# Seminar: Reading an Antibody Interface on a NinX Family Protein

Our target was a phage protein of the NinX family, from Paraburkholderia.

Target sequence: MYVDELKGAWLDYWVGRAEGDSNLKMPLESAPDRKYSSDAALAKPIIDRQRIYIGSICDAELGNQSIACIGETDGRHLPLSADCFCLGDTDLEAAMRCYVYRTYGPDVA

Starting antibody, heavy then light variable domain, each numbered straight along its chain: VH: EVQLVQSGAEVKKPGASVKVSCEASGYKSNLYLINWVRQATGQGPEWMGWMNLSSGSTGYAQKFQGRVTLTGDTSISTAYMELSSLRSEDTAVYYCARALKFVDGEYLNFFDLWGRGTLVTVSS VL: DIVMTQSPSILSASVGDRVTITCRASQTIDDKLAWYQQKPAEAPKLLIYKASILQSGVPSRFSGSGSGTEFTLTISSLQPDDFGIYYCQQGEIDSPNFGQGTKVEIK

A model of the two together, with the target as the first chain:
Amino acid sequence: MYVDELKGAWLDYWVGRAEGDSNLKMPLESAPDRKYSSDAALAKPIIDRQRIYIGSICDAELGNQSIACIGETDGRHLPLSADCFCLGDTDLEAAMRCYVYRTYGPDVA
Amino acid sequence: EVQLVQSGAEVKKPGASVKVSCEASGYKSNLYLINWVRQATGQGPEWMGWMNLSSGSTGYAQKFQGRVTLTGDTSISTAYMELSSLRSEDTAVYYCARALKFVDGEYLNFFDLWGRGTLVTVSS
Amino acid sequence: DIVMTQSPSILSASVGDRVTITCRASQTIDDKLAWYQQKPAEAPKLLIYKASILQSGVPSRFSGSGSGTEFTLTISSLQPDDFGIYYCQQGEIDSPNFGQGTKVEIK
């Protein structure tokens, strides 16, 4: 699965894997308990710890999306290059994709 | 590894065309534009145009409109710059350079990564 | 259409000097300015973007300031590796024009 396409339960699952959550099961029939990609209280500690920068884009091809990255940043500006950039429909989706991407690379099994 | 690898030096006669390649690797191309910038000896850089390798869209400097064509092949992550009707004043080093599409929510062109350059010499 | 004018054209300096290069735009460009360094036979290297943001990996002795029409690149203590040609560039997507350059050379 491409990390850039993860959303919903699958994104929450892989974030849970990266966090070392106990009793985590693949979301084949039920969603994970922790909804990292839609619950700011769960995502915020990860964003702060990983120093994930979150911004926005408005592009003719990409549309209106959130963009997240990890890398050297002043915390106020989107850097021109970073270890990873990830897009998402929401800030949390972009940020959690970025965390999974940094942890596991572009593909997850 | 993040890099831009350009084709080798070219020698052309006036009236000919030249096509320079730039292979991009190691980054998400849909987030960046490939730009072409030339520099004659003793002169400052001169911007020629941009291309979005993932979509094929382009923008051209007015000076080069009609003589430059920017194309790409996404299957090999390669951008091409073709300059037609060459003259001796087109002798320069031709660079490809990338720019992140957005800087602080705006379309801006700042070139964080450059190819090594391709010398094109036009002489009779 | 926007003309970028640098001064001085040539600057002679010694290792350890504080060096200042000025760039002026023919009309306001807000903070949409970058600075590049170019060594002989090499491509330009980005130093500063958005007038004052230091590019990753660039030494902290480089700094940029200004907005509107007047911009400054400062090197706080010139090092042997800093000799070369410096260019400013306005960053509008469809007209990213460069200045003519400032050569920084050994006094």

Every structure and every binding effect in this talk was computed, and none was measured.

## Heavy CDR-H3 along L78 and L80

Step 1 was a single change, heavy D112N. The annotation for the binder: D112N was predicted to make it bind the target worse, so the baseline stayed as it was. D112 had packed against the target's L80. N112 still did, and added a hydrogen bond to L80's backbone. Elsewhere, though, heavy K28 lost its packing on the target's Y101, and heavy L100 lost its packing on L80. Perhaps those losses outweighed the gain, but the contacts don't settle it.

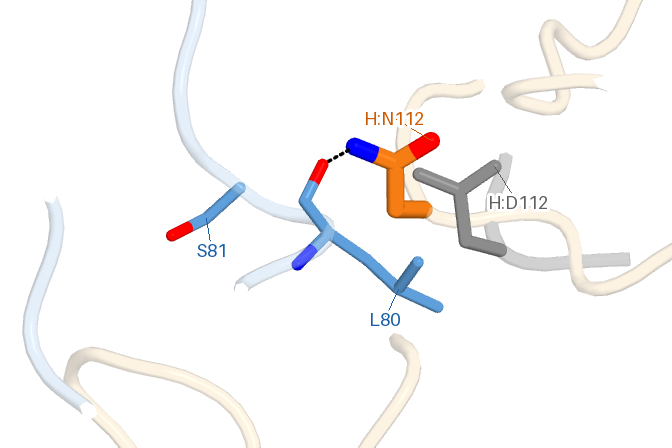
Heavy D112N beside target residues L80 and S81 (blue), with the old side chain in gray and the new one in orange. The close-ups each come from a single predicted structure, whose polar contacts are dashed; some don't hold up in repeat predictions, and the text doesn't count them.

Step 2 combined heavy R98K, V103P and Y107W. Adding all three should make binding much weaker, by the model's estimate, and the baseline was kept. Y107 had been the main contact here: it hydrogen-bonded to the target's D59, packed on it, and reached the backbone of A60. R98 and V103 had only grazed S81 and L80. The variant's own placement was not modelled with confidence. Tryptophan lacks tyrosine's hydroxyl, which may have mattered, but the three changes can't be separated.

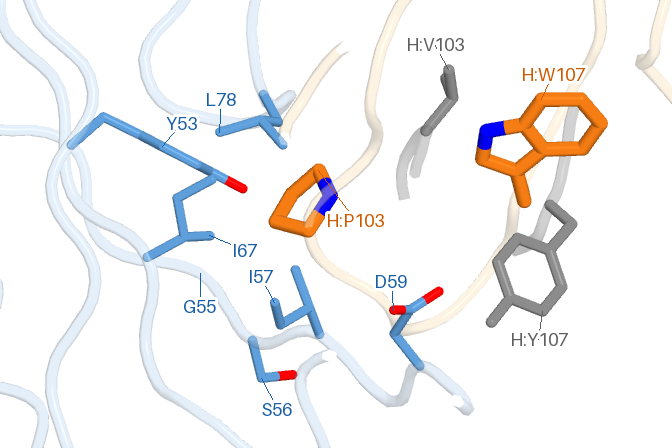
Heavy V103P and Y107W laid onto the earlier design's pose, near target residues Y53, G55, S56, I57, D59, I67 and L78.

Step 3 brought together heavy S57Q, heavy L100Q and light S56N. Taken as a set, they appeared to disfavor binding strongly in the prediction, and the baseline held. L100 had packed on the target's L78, L80 and F85, light S56 had hydrogen-bonded to E72, and S57 had no steady contact. No trustworthy placement came back for the variant. One plausible reason is that glutamine put a polar group against a greasy patch.

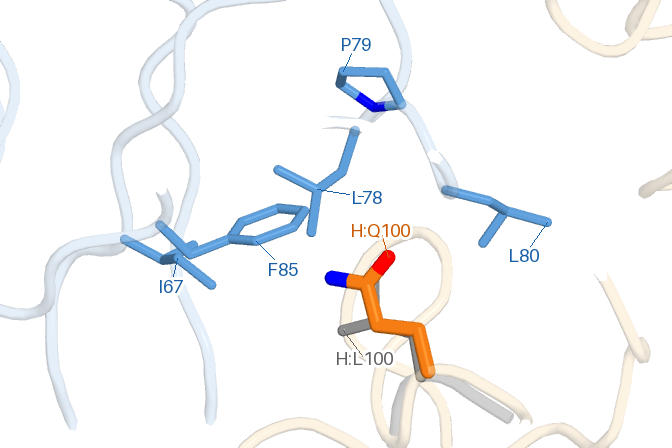
Heavy L100Q near target residues I67, L78, P79, L80 and F85.

## The acidic patch at D59 and E61

Step 4 paired heavy S55K with heavy S57T. If the binder took on both, its engagement with the target would likely be preserved: the prediction came out about level, and the baseline was not replaced. S55 had packed on the target's E61, and K55 did the same. Position 57 had no steady target contact before or after. Lysine's positive charge might be expected to help beside a glutamate, but no salt bridge was modelled, which fits the flat result.

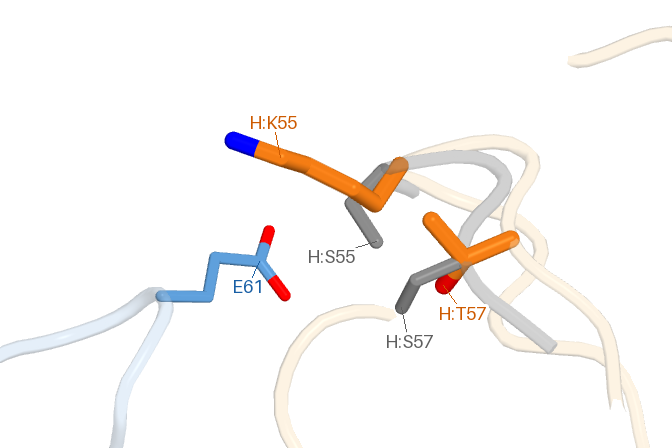
Heavy S55K and S57T near target residue E61.

Step 5 was heavy K101G, alone. Here's what it did to this binder, in the model: it lowered affinity by a large margin, so the baseline stood. K101 had made salt bridges with both D59 and E61 of the target. Glycine has no side chain, so it could make neither, and the variant's pose was uncertain. Since nothing else changed, the predicted loss belongs to this position, and the missing positive charge is the likely reason.

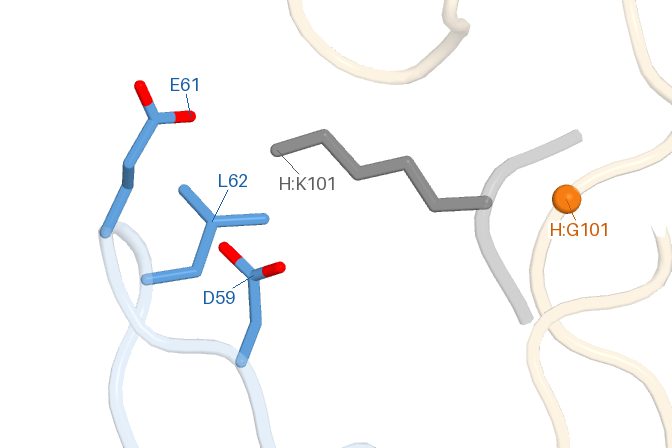
Heavy K101G laid onto the earlier design's pose, near target residues D59, E61 and L62.

## The light-chain edge and CDR-H1

Step 6 joined heavy R98D, light I53F and light S56T. The annotation for the binder: together they were predicted to make it bind the target far worse, and we kept the baseline. Light I53 had packed on the target's H77, light S56 had hydrogen-bonded to E72, and heavy R98 had touched S81 only marginally. The model couldn't settle where the new side chains sat. R98D swapped a positive charge for a negative one near an acid-rich surface, which may have hurt, though no single change can be blamed.

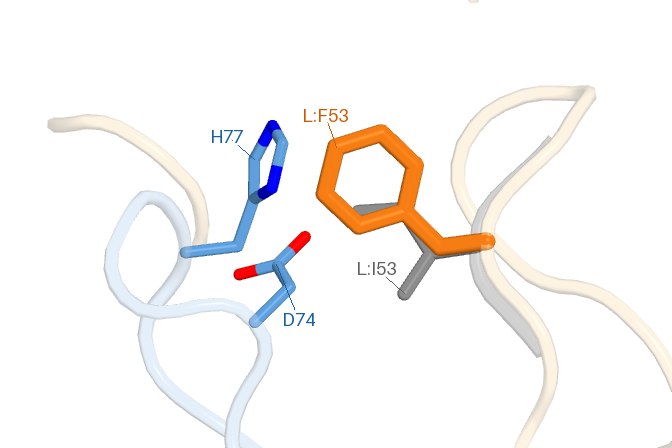
Light I53F laid onto the earlier design's pose, near target residues D74 and H77.

Step 7 was heavy L31A, again alone. Adding it should make binding much weaker, according to the prediction, and the baseline did not move. L31, in CDR-H1, had packed on the target's F85 and L87. Alanine is still hydrophobic but much smaller, so it probably gave up most of that contact. The variant's pose was too uncertain to check this directly.

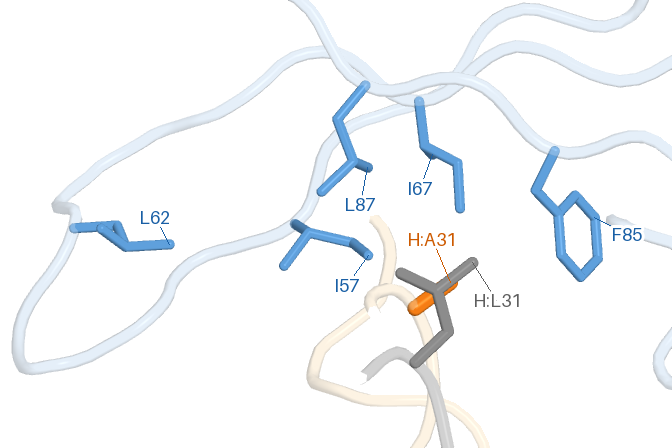
Heavy L31A near target residues I57, L62, I67, F85 and L87.

Step 8 put heavy R98N together with light Y49E. As a pair, they appeared to disfavor binding heavily in the computation, leaving the baseline in place. Light Y49 had packed on the target's L80, while heavy R98 made only slight contact with S81. Glutamate would set a negative charge against a leucine, a poor match and a likely part of the loss. Once more, the modelled pose could not be relied on.

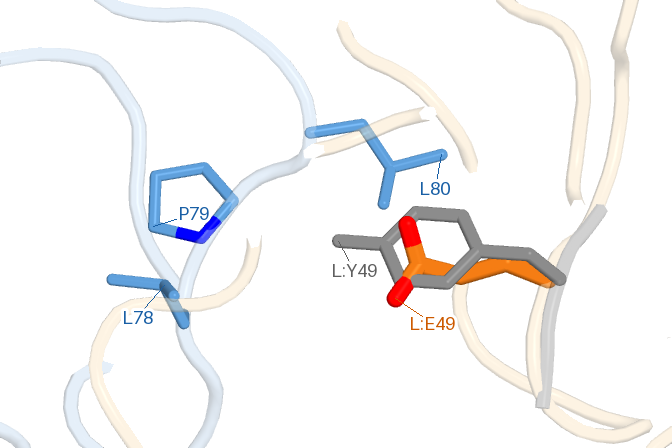
Light Y49E laid onto the earlier design's pose, near target residues L78, P79 and L80.

## The hydrophobic strip from L78 to F85

Step 9 was heavy S57I with heavy F110L. If the binder took on both, its engagement with the target would likely be badly impaired, and the baseline remained. Yet the contacts scarcely changed. I57 made no steady contact, just like S57, and L110 brushed the target's L80 as lightly as F110 had. The one listed loss was heavy Y107's hydrogen bond to the backbone of A60. That seems too little to explain so large a predicted drop.

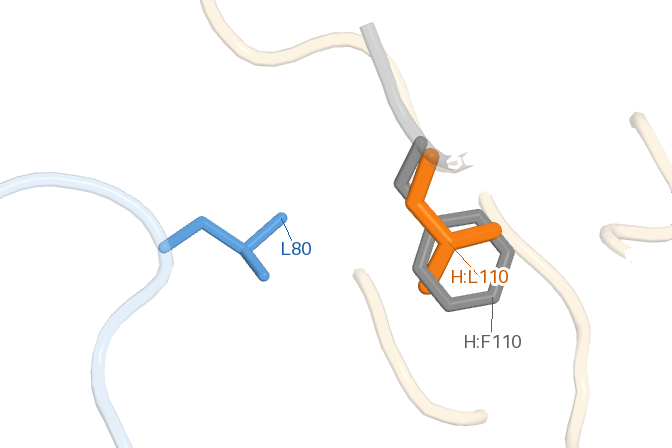
Heavy F110L near target residue L80.

Step 10 combined heavy N52H, heavy L100R and light Y49F. Here's what the trio did to this binder, as modelled: it lowered affinity, and the baseline was retained. H52 kept the hydrogen bond to the target's E61, and F49 kept its packing on L80. R100 still packed on L78, L80 and F85, and even gained a hydrogen bond to the backbone of P79. Light S56, however, lost its bond to E72. Placing a charge in a greasy patch may also have cost something.

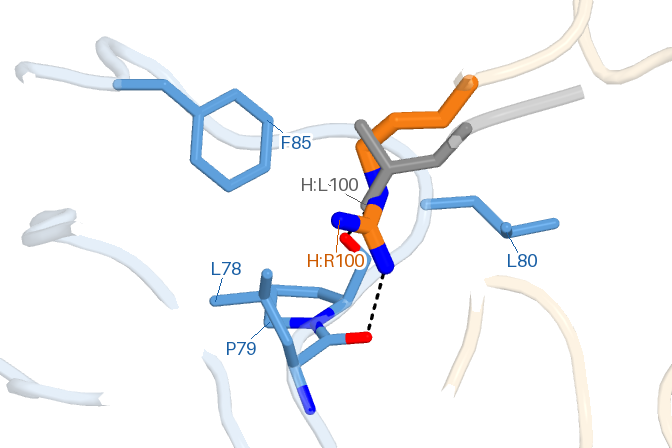
Heavy L100R near target residues L78, P79, L80 and F85.

## CDR-H2 facing E61

Step 11 was heavy N52S, alone. The annotation for the binder: N52S was predicted to make it bind the target better, and it became the new baseline. N52 had hydrogen-bonded to the target's E61, and S52 did the same. The contacts therefore don't explain the gain. A smaller side chain may simply have suited this spot, but that is a guess.

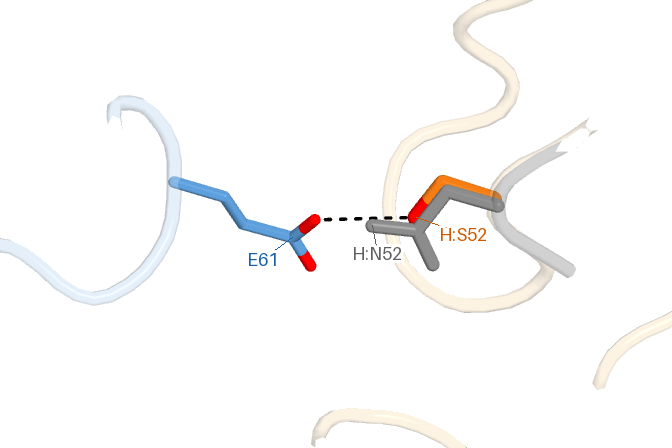
Heavy N52S near target residue E61.

Step 12 built on that with heavy S52R, R98Y and K101R. Adding all three should make binding much weaker, the model indicated, so S52 stayed in the baseline. R52 did form salt bridges with the target's D59 and E61, and Y98 packed on L80. But R101 kept only the D59 bridge where K101 had held both acids, and the whole pose shifted. Two bulky arginines beside the same acids may have crowded each other.

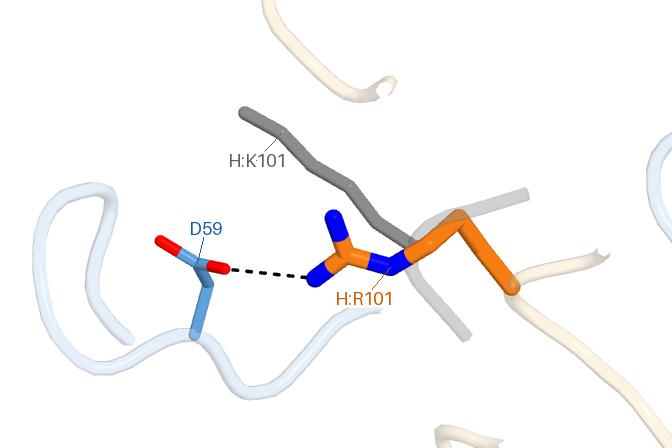
Heavy K101R near target residue D59, with the old binder laid onto the new pose.

## CDR-H3 between I57 and H77

Step 13 was heavy L100F, K101L and F102V. Taken as a set, they appeared to disfavor binding strongly in the prediction, and the baseline was unchanged. L100 had packed on the target's L78 and L80, K101 had bridged D59 and E61, and F102 had packed on I57. The replacement loop had no dependable pose. K101L removed a positive charge facing two acids, so it is a likely contributor, though this set can't prove it.

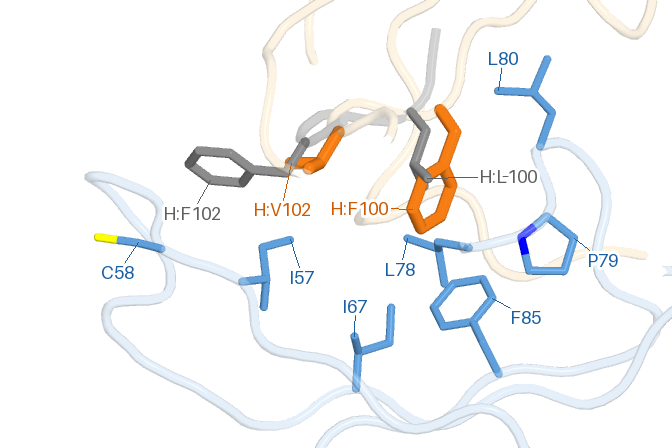
Heavy L100F and F102V near target residues I57, C58, I67, L78, P79, L80 and F85.

Step 14 paired heavy S55R with heavy D104F. If the binder took on both, its engagement with the target would likely be impaired, and neither was carried forward. R55 kept its packing on the target's E61 but lost S55's hydrogen bond to it. F104 gained packing on H77, which D104 had only skimmed. Meanwhile heavy Y107 lost its packing on D59 and its bond to the backbone of A60. Those polar losses may have outweighed the new aromatic contact.

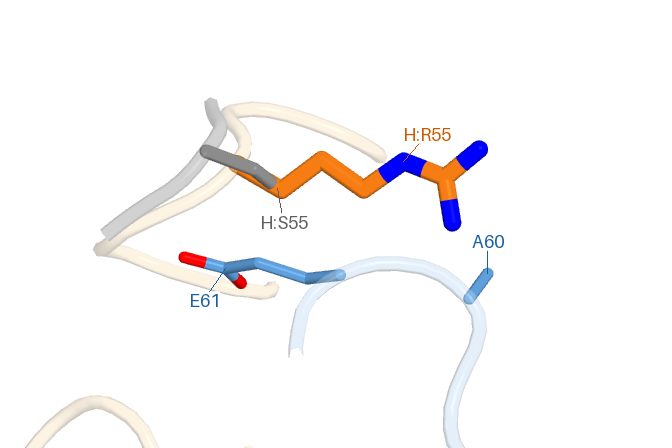
Heavy S55R near target residues A60 and E61.

Step 15 was heavy S29F, L100F and F102A. Here's what they did to this binder, by prediction: they raised affinity, and all three entered the baseline. F100 packed on the target's I67, L78, L80 and F85, where L100 had reached only L78 and L80. A102 still packed on I57, and position 29 had no steady contact either way. Heavy R98 gained a hydrogen bond to S81, while Y107 lost its bond to A60's backbone. The larger ring at 100 is a reasonable explanation, but not an isolated one.

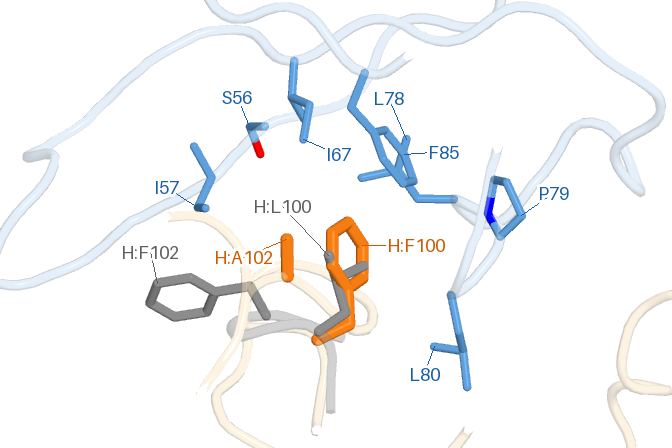
Heavy L100F and F102A near target residues S56, I57, I67, L78, P79, L80 and F85.

Step 16 took that baseline and added heavy A102F and light Y49W. The annotation for the binder: the pair was predicted to make it bind the target better, so both were carried forward. F102 packed on the target's I57 and D59, where A102 had reached only I57. Light W49 packed on H77 as well as L80. Heavy D104 gained a hydrogen bond to H77, and Y107 recovered its bond to A60's backbone. Against that, R98 lost its bond to S81, and F100 its packing on I67. More aromatic surface probably helped, though the two changes share the credit.

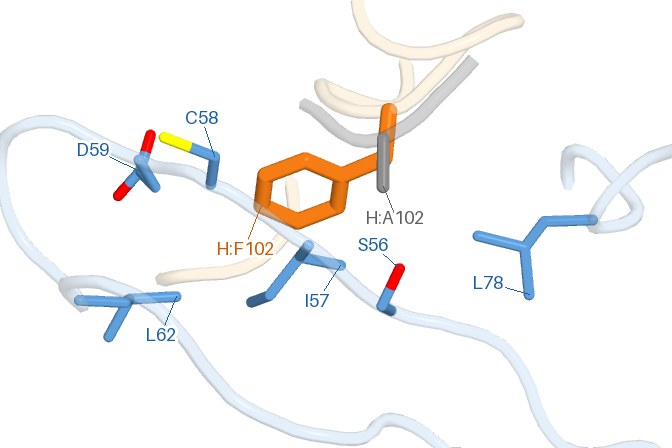
Heavy A102F near target residues S56, I57, C58, D59, L62 and L78.

## Serines near E61 and E72

Step 17 was heavy S54D with light S56E. Adding both should make binding much weaker, in the model's view, and the baseline was kept. S54 had hydrogen-bonded to the target's E61, and light S56 to E72. D54 instead set a negative charge close to E61, and E56 lost its bond, barely meeting S81. Heavy K101 also lost its salt bridge with D59. Repulsion between like charges is the likely reason.

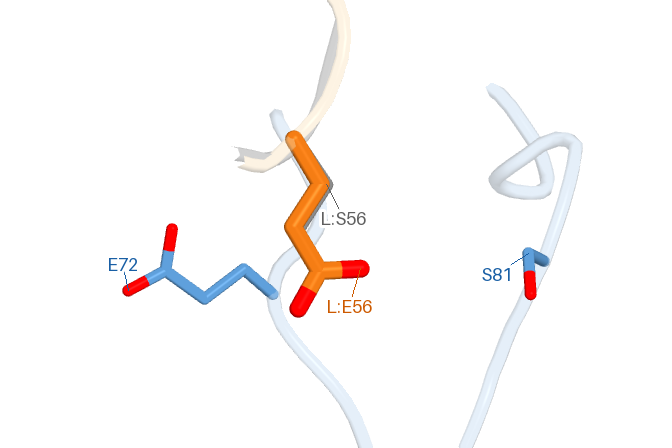
Light S56E near target residues E72 and S81.

## The finished interface

The last baseline, from step 16, was the best design overall, predicted to bind far better than the start. It differed from the start by heavy S29F, N52S and L100F and light Y49W; heavy 102 had returned to phenylalanine.

Final heavy and light variable domains: VH: EVQLVQSGAEVKKPGASVKVSCEASGYKFNLYLINWVRQATGQGPEWMGWMSLSSGSTGYAQKFQGRVTLTGDTSISTAYMELSSLRSEDTAVYYCARAFKFVDGEYLNFFDLWGRGTLVTVSS VL: DIVMTQSPSILSASVGDRVTITCRASQTIDDKLAWYQQKPAEAPKLLIWKASILQSGVPSRFSGSGSGTEFTLTISSLQPDDFGIYYCQQGEIDSPNFGQGTKVEIK

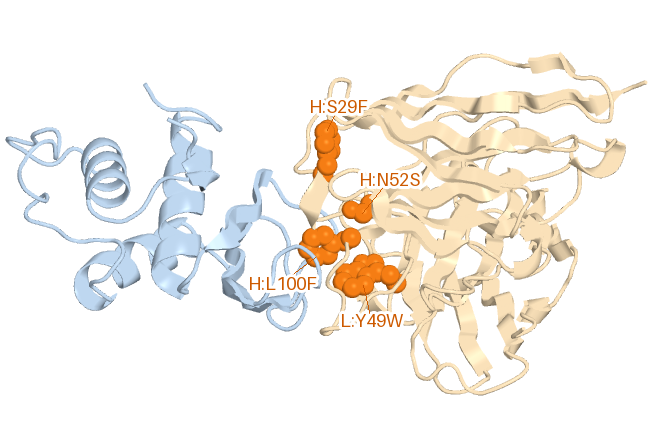
The whole final complex, with the target in pale blue, the binder in pale orange, and the side chains that differ from the start as orange spheres.

## What this target wants from a binder

The predictions favor a positive charge facing the target's D59 and E61. Heavy K101 filled that role, and K101G alone was predicted to be very costly. Arginine and leucine there appeared only in losing combinations. Around E61, small neutral side chains did well: serine at heavy 52 was favored on its own, and serines at 54 and 55 also bonded to E61. Extra positive charge was no sure gain, and an added acid is best avoided.

The strip formed by L78, L80 and F85 called for hydrophobic bulk. Heavy L31 should stay large, since alanine alone was predicted to be far worse. At heavy 100, phenylalanine was part of a winning set but also of a losing one that removed K101, so its support is good but not isolated. Glutamine and arginine there fell in losing sets.

Aromatic side chains suited heavy 102, beside I57, and light 49, beside L80 and H77, though their best versions arrived together. Heavy Y107 is worth keeping for its contacts with D59 and A60. Heavy D112 is too, as asparagine alone was predicted to be worse. Light S56 should probably stay to meet E72, but its replacements were never tested alone.